# Designing a minibinder for a DinB-like protein

The target is a DinB-like domain-containing protein from Propionibacteriales.

Target sequence: MQAAWAETVASTPPSLLDAHVEDEWSLVETLRHLVLATDAWLRGGVLGVEQPFHELGLIFTGAGEMGFDMSIFRTDTPGFEEVVAVRAERQAMVTELLATATPELLAEERRNPWGGDDWKPTVGDCVRVILEEEWAHLRYVRRDLALLGEKSVAGS

Starting binder: RLDGRSMFLSSPITLDEARRVADLIQDELRRLDPALDLVHVAIIGLPRDREPDSPYDYVARAVVRDADGNHSWYYGYVRGDDVVIVR

Modelled complex:
């Protein structure tokens, strides 16, 4: 998975880093979302960090109405290189967890990083979400980049 | 949390649309088994694969609590007001 993401990022022309297909996130926005997702499930869930979110995470629309502290997050468009650096740190933490996790650790319960007590995800649940997010968004980005490449060749 | 449910929004979706999708999933779960309760939902964007003629608007990952208190993961595929639930 990390190799596939690295290939996709490396092959993306600079002009397409912030490009959109319809209402979908751009590549850079997608990377920022993955920073947010990993912070929530790894740092908030697995590690129990009270305020897990990096300022470069892409917080979803309406999060303030759901009780999030919007002052944590940047309102500008961050540079590609700084987003990649923060993402690399999170990916390294996930990789280390996967390399060292035991079945016993994966079965341990954690607090729901989104609040409440009607569901306590296991460490394994948190990891599952992180990996599913990585896989799903890789597919979306690859599809969008292919479409943008076709539009560039076709002239629109 | 939205409307007492844990939510993870993995797409550029509005809160109103997220609420609508979650309610549709909860209603379909209750139709299949009145004891099922949606306790967490992750709403991701449109599924772009394998749907030949009728792509869904959303796919959702759902954590569902049954009558015995057990939690299970389900997938909800939503198009307009129609929902298909898959384990």
């Amino acid at each position: 998975m990390q190799a596939a993401w690295a290939e996709t990022v490396a092959s993306t022309p600079p002009s397409l880093l912030d490009a959109h297909v319809e209402d979908e996130w751009s590549l850079v926005e997608t990377l920022r979302h993955l920073v947010l997702a990993t912070d929530a499930w790894l740092r908030g869930g697995v590690l129990g960090v009270e305020q897990p979110f990096h300022e470069l995470g892409l917080i979803f629309t309406g999060a303030g109405e759901m009780g999030f502290d919007m002052s944590i997050f940047r309102t500008d468009t961050p540079g590609f290189e700084e987003v990649v650096a923060v993402r690399a740190e999170r990916q390294a933490m996930v990789t280390e967890l996967l390399a060292t996790a035991t079945p016993e650790l994966l079965a341990e319960e954690r607090r729901n990083p989104w609040g409440g007590d009607d569901w306590k995800p296991t460490v394994g649940d948190c990891v599952r979400v992180i990996l599913e997010e990585e896989w799903a968004h890789l597919r979306y980005v690859r599809r969008d980049l292919a479409l943008l490449g076709e539009k560039s060749v076709a002239g629109s | 949390r939205l409307d007492g449910r844990s939510m993870f929004l993995s797409s550029p979706i509005t809160l109103d649309e997220a609420r609508r999708v979650a309610d549709l999933i909860q209603d379909e779960l209750r139709r299949l088994d009145p004891a099922l309760d949606l306790v967490h939902v992750a709403i991701i964007g449109l599924p772009r694969d394998r749907e030949p003629d009728s792509p869904y608007d959303y796919v959702a990952r759902a954590v569902v609590r049954d009558a015995d208190g057990n939690h299970s993961w389900y997938y909800g595929y939503v198009r307009g007001d129609d929902v298909v639930i898959v384990r």

Every structure and binding outcome here is a computer prediction, not a measurement.

## Design 1

Q: Binder F8, on strand 1, nestles among target H33, A37, W41, W114, V129 and E133. Binder W73, on strand 5, lies against target W119, D125 and R128 and hydrogen-bonds to D125. What does F8I + W73L do?

A: It brings a large predicted loss, with no reliable pose. Both mutations trade aromatic rings for smaller side chains, probably leaving gaps, but their effects cannot be separated.

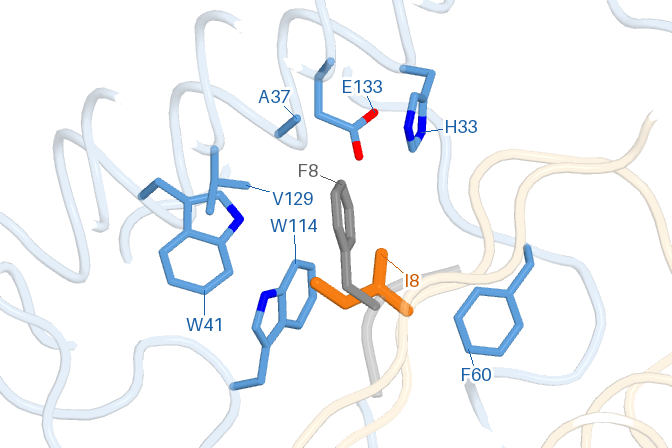
F8I near target H33, W41 and W114, with the old side chain gray, the new one orange and target residues blue. These views use one predicted model apiece and draw its polar contacts as dashes; the text counts only contacts that most of the models share.

## Design 2

Q: What if F8L alone replaces the ring in that same target pocket?

A: The predicted loss is again large, and the model cannot place the binder with confidence. Hydrophobicity alone seems insufficient: a pocket lined with histidine and tryptophans probably needs phenylalanine's broad, flat face.

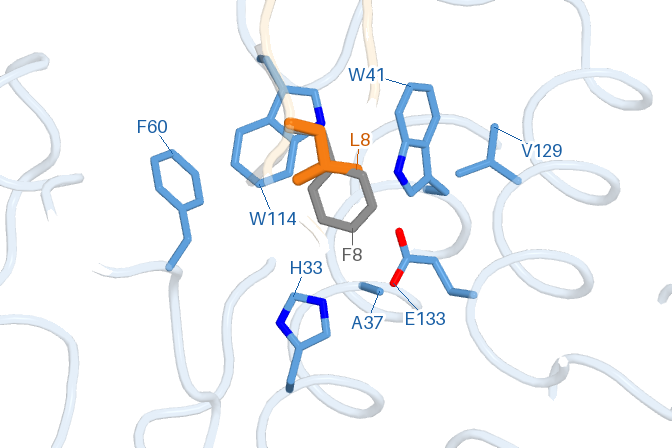
F8L beside target H33, A37, W41 and W114.

## Design 3

Q: In the binder's loops, S10 hydrogen-bonds to target H33, E133 and H137, while G45 grazes target Y140. How does S10Q + G45L fare?

A: The result is a predicted loss, with an uncertain pose. Glutamine may be too long for serine's bonding geometry, or leucine may crowd a spot suited to glycine.

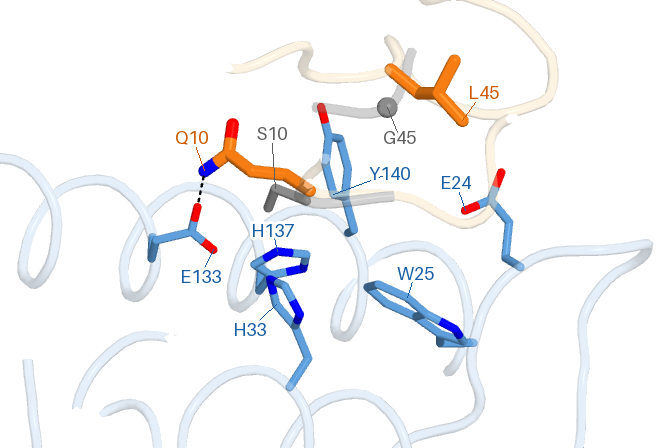
S10Q + G45L with target H33, E133, H137 and Y140.

## Design 4

Q: Binder S11, in a loop, brushes target W25, and binder R65, on strand 4, brushes target D118. What follows from S11Y + R65H?

A: A large predicted loss follows, and no dependable pose emerges. Such light contacts explain little, though tyrosine's bulk or the removal of arginine's charge could matter. The starting binder remains the running best.

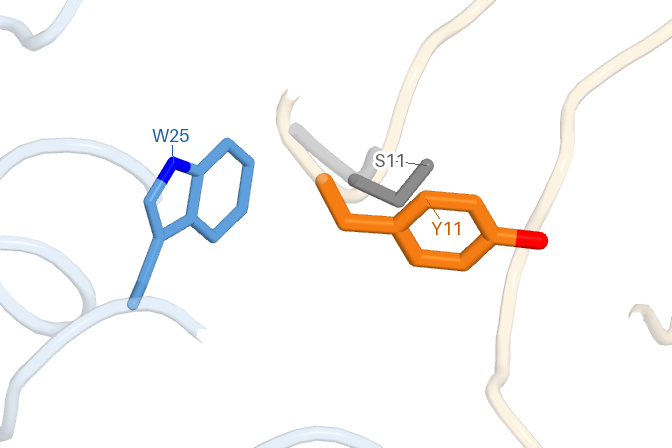
S11Y overlaid on the earlier pose, beside target W25.

## Design 5

Q: The binder's first residue, R1, rests on target G115 and G116, hydrogen-bonds to the G115 backbone and forms a salt bridge with target D118. What does R1Q do?

A: It gives a large predicted gain and becomes the running best. Q1 only skims target M66, W114, G115 and G116. Elsewhere, binder R48 leaves target Y140 and R143. Less repulsion between those two arginines may help, but the contacts do not fully explain the gain.

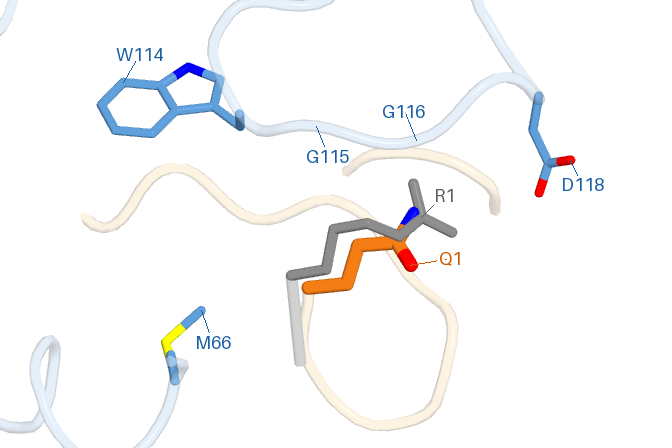
R1Q near target W114, G115, G116 and D118.

## Design 6

Q: Binder M7, on strand 1, lightly touches target M66 and W114, and P47, on strand 3, has no lasting target contact. How does M7F + P47K compare?

A: This pair yields a predicted gain and is carried forward. F7 sits against target M66, and K47 just reaches target E24. Added nonpolar contact and a positive charge near an acidic loop are both plausible contributors.

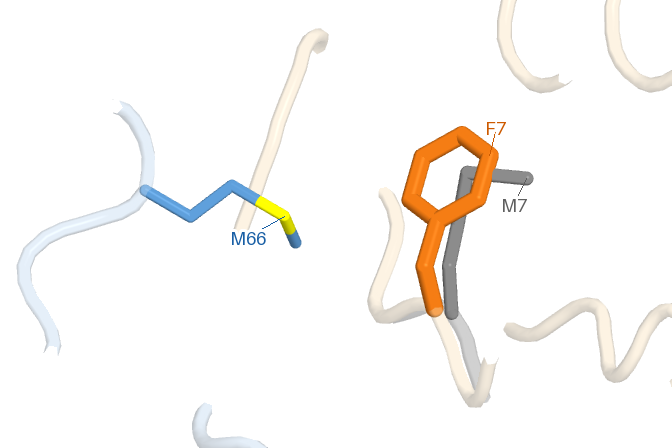
M7F beside target M66.

## Design 7

Q: In the binder's loops, I13 grazes target T61 and E51 makes no consistent contact. What comes of I13V + E51D?

A: Predicted binding is essentially unchanged, so neither mutation is kept. V13 loses its light contact, and D51 brushes target R143. Both conservative swaps probably lie too far out to matter in this pose.

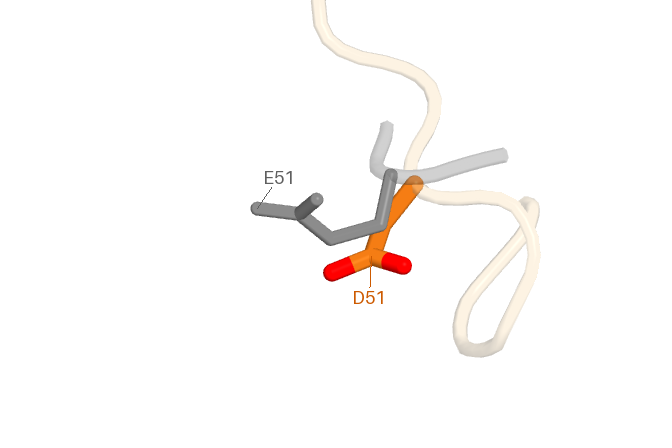
E51D, with no target residue near enough to show.

## Design 8

Q: Binder P12, in a loop, lies against target E24 and W25. Binder W73 covers target W119, D125, R128 and V129 and hydrogen-bonds to D125. What does P12D + W73K do?

A: The model returns a large predicted loss and no trustworthy pose. Aspartate could repel target E24, while lysine gives up a broad ring and could repel target R128. Either might be responsible.

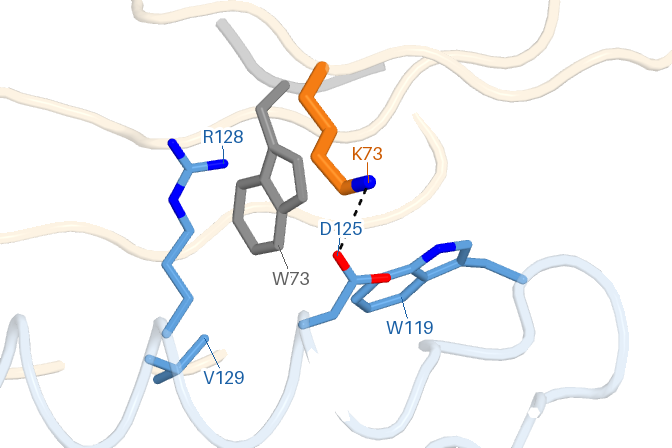
W73K with target W119, D125, R128 and V129.

## Design 9

Q: Binder Q1 now rests on target G115 and G116, and G45 still grazes target Y140. What happens with Q1Y + G45W?

A: The pair produces a predicted loss. Y1 keeps both glycine contacts and adds a backbone hydrogen bond with target M66, and W45 meets target D23. However, binder R48 loses target E24 and Y140, while binder R50 takes over the E24 salt bridge. The added bulk may rearrange this region unfavorably.

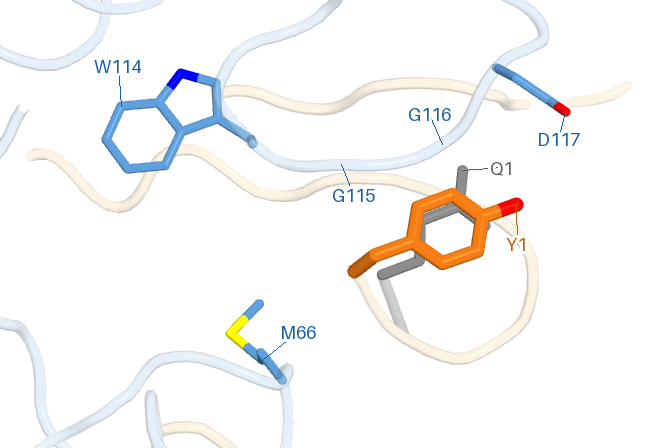
Q1Y near target M66, G115 and G116.

## Design 10

Q: Binder E51 has no persistent contact with the target. What does E51D do by itself?

A: It makes no appreciable predicted difference, and the running best stands. D51 forms a salt bridge with target R143, and binder K47 forms one with target D23. Such pairs may add little where water competes for the charges.

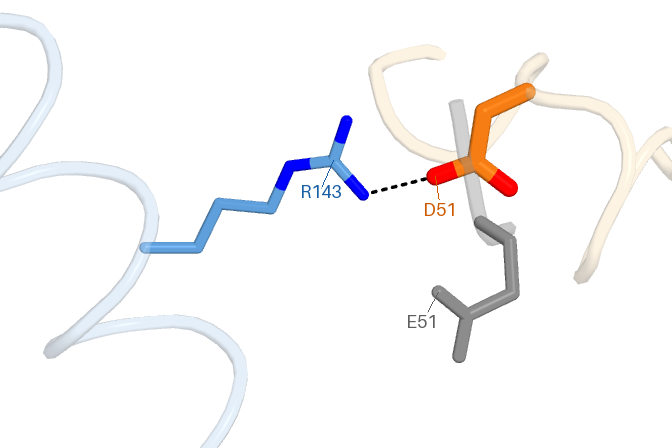
E51D beside target R143, with the earlier binder overlaid on the new pose.

## Design 11

Q: Binder Q1 lies on target G115 and G116, and K47 just reaches target E24. How does Q1R + K47P, which restores two starting residues, fare?

A: It suffers a large predicted loss. R1 keeps the glycine contacts and P47 presses against target E24, but binder R48 loses target E24 and Y140. The result fits design 5's preference for glutamine over arginine, although losing the lysine may also contribute.

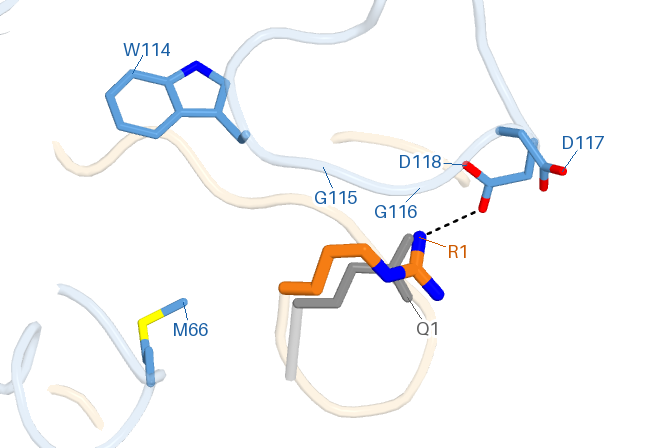
Q1R near target G115, G116 and D118.

## Design 12

Q: Binder D49, in a loop, forms a salt bridge with target R139 and leans on Y140. Binder Y75, on strand 5, hydrogen-bonds to target E132. What does D49N + Y75Q do?

A: A predicted gain makes this the running best. N49 only grazes target Y140, and Q75 has no stable contact. The binder shifts: on strand 2, H40 leaves target W41 and W119, while A42 meets W119 and I44 meets both. This nonpolar packing may outweigh the lost polar bonds, though neither mutation can be credited alone.

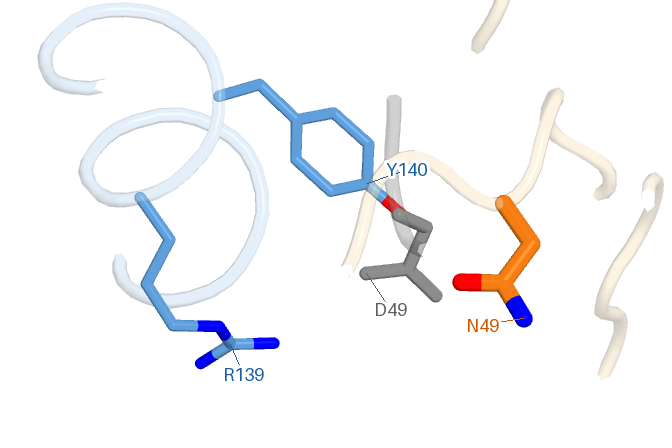
D49N beside target R139 and Y140.

## Design 13

Q: Binder E51 now lies against target R139 and forms a salt bridge with it. What is the effect of E51Y?

A: The prediction stays about level, so the mutation is dropped. Y51 hydrogen-bonds to target R139 and rests against both R139 and Y140. These contacts may roughly repay the lost charge pairing.

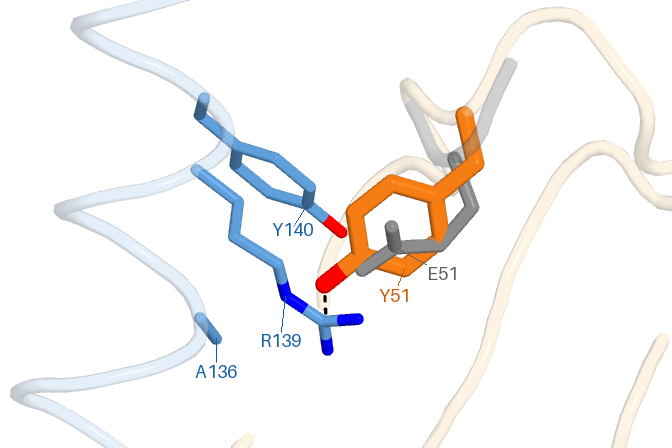
E51Y with target A136, R139 and Y140.

## Design 14

Q: Binder L9, on strand 1, contacts target F60, and E51 pairs with target R139. How does L9I + E51D compare?

A: There is a predicted gain, and both mutations join the running best. I9 and D51 keep the same partners, while binder L15 gains contact with target E65 and binder R65 forms a salt bridge with target D118. Isoleucine's branching may suit the strand. E51D alone was neutral in design 10, but that preceded the shift in pose, so the credit remains uncertain.

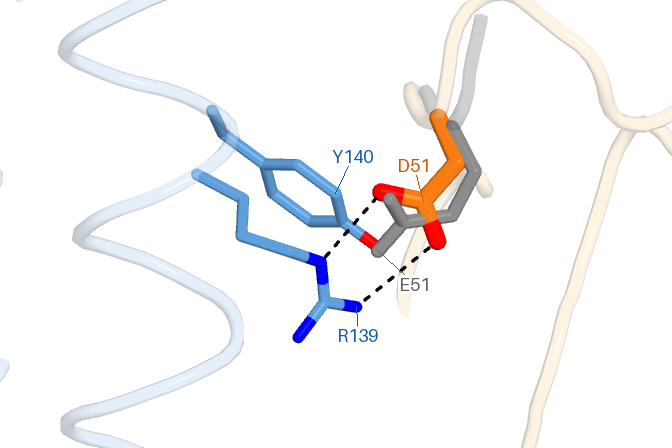
E51D beside target R139 and Y140.

## Design 15

Q: Binder S6, on strand 1, hydrogen-bonds to target N112 and the G115 backbone, and P12 lies against target E24 and W25. What does S6T + P12Q do?

A: It leads to a predicted loss. T6 keeps the N112 bond and touches target W114, while Q12 reaches target W25 and F60 and hydrogen-bonds to T61. However, binder S10 loses hydrogen bonds to target H33 and H137. Proline's rigidity may have held that loop in place, though S6T could also be responsible.

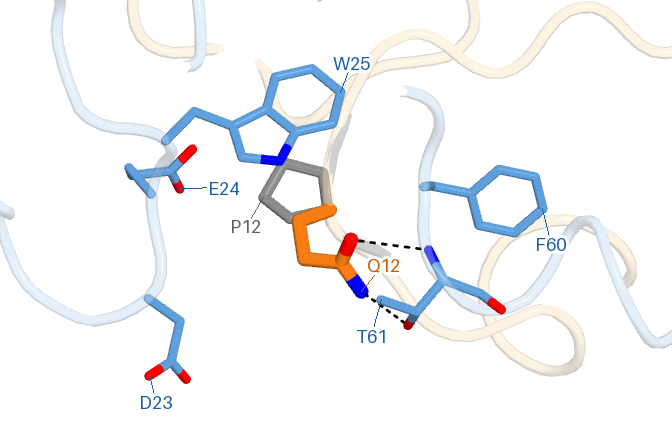
P12Q with target E24, W25, F60 and T61.

## Design 16

Q: Binder S10 hydrogen-bonds to target H33, E133 and H137, with a further backbone bond to H137. What happens with S10Y?

A: This single mutation causes a large predicted loss. Y10 retains the backbone bond, leans on target H33 and E133 and hydrogen-bonds to W41, but serine's side-chain bonds vanish. Binder F8 also loses target H33 and A37, suggesting that the bulky ring disturbs the neighboring pocket.

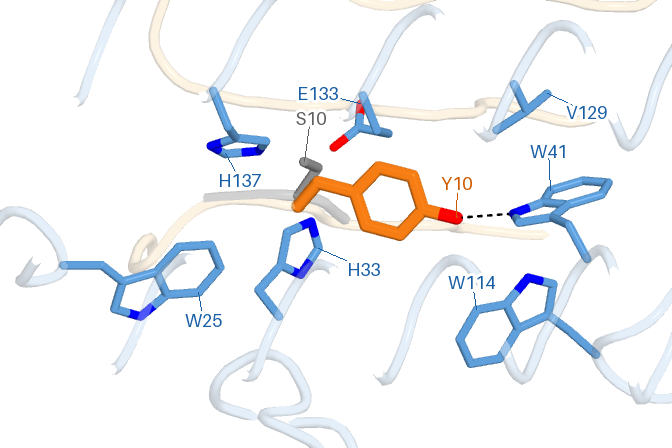
S10Y among target H33, W41, E133 and H137.

## Design 17

Q: Binder S11 brushes target E24, W25 and F60. Binder R61, on strand 4, forms a salt bridge with target E132, close to the positive R128. How does S11L + R61K fare?

A: The outcome is a large predicted loss, and neither mutation is kept. L11 grazes only target W25, and K61 keeps the same charged neighbors. Binder S6 loses its bond to target G115, and binder D51 its salt bridge with target R139. These changes do not clearly explain so large a drop.

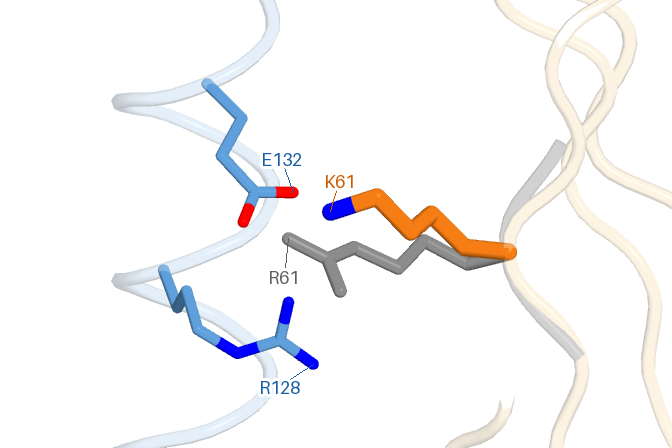
R61K beside target R128 and E132.

## The overall best

Design 14 finishes on top, with a confidently modelled interface and a large predicted gain over the start. It carries R1Q + M7F + L9I + P47K + D49N + E51D + Y75Q.

Final binder: QLDGRSFFISSPITLDEARRVADLIQDELRRLDPALDLVHVAIIGLKRNRDPDSPYDYVARAVVRDADGNHSWYQGYVRGDDVVIVR

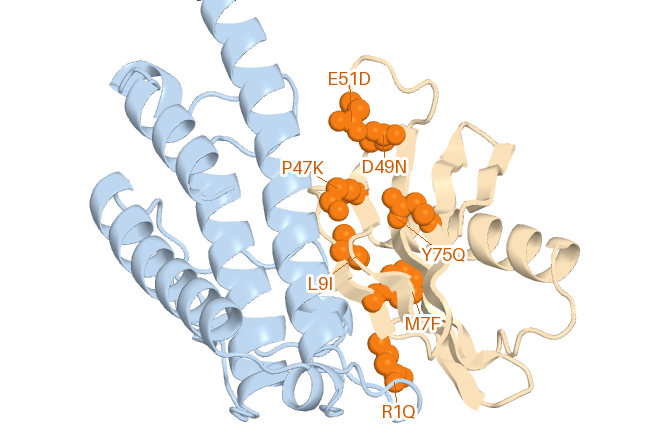
The final complex, with the target pale blue, the binder pale orange and side chains that differ from the start as orange spheres.

## What this target wants

The predictions favor phenylalanine at binder position 8, in the pocket formed by target H33, A37, W41, W114, V129 and E133. They also favor a small serine at binder position 10, bonding to target H33, E133 and H137, and glutamine over arginine at position 1. Single mutations support all three preferences.

Around this core, the favored design supplies nonpolar contacts: binder I9 meets target F60, P12 meets target W25, L15 meets target M66, and A42, I44, V63 and W73 gather around target W119. Charges match too, with binder K47, R48, R50, R61 and R65 pairing with target acidic residues. Binder position 51, by target R139, tolerates an acid or tyrosine.

The predictions argue against aliphatic replacements for binder F8 and against bulk at position 10. Enlarging binder S11 or G45, or replacing P12 or W73, also accompanies predicted losses, though only in paired mutations. Extra contacts do not by themselves signal a predicted gain, especially when the fit around binder F8 and S10 suffers.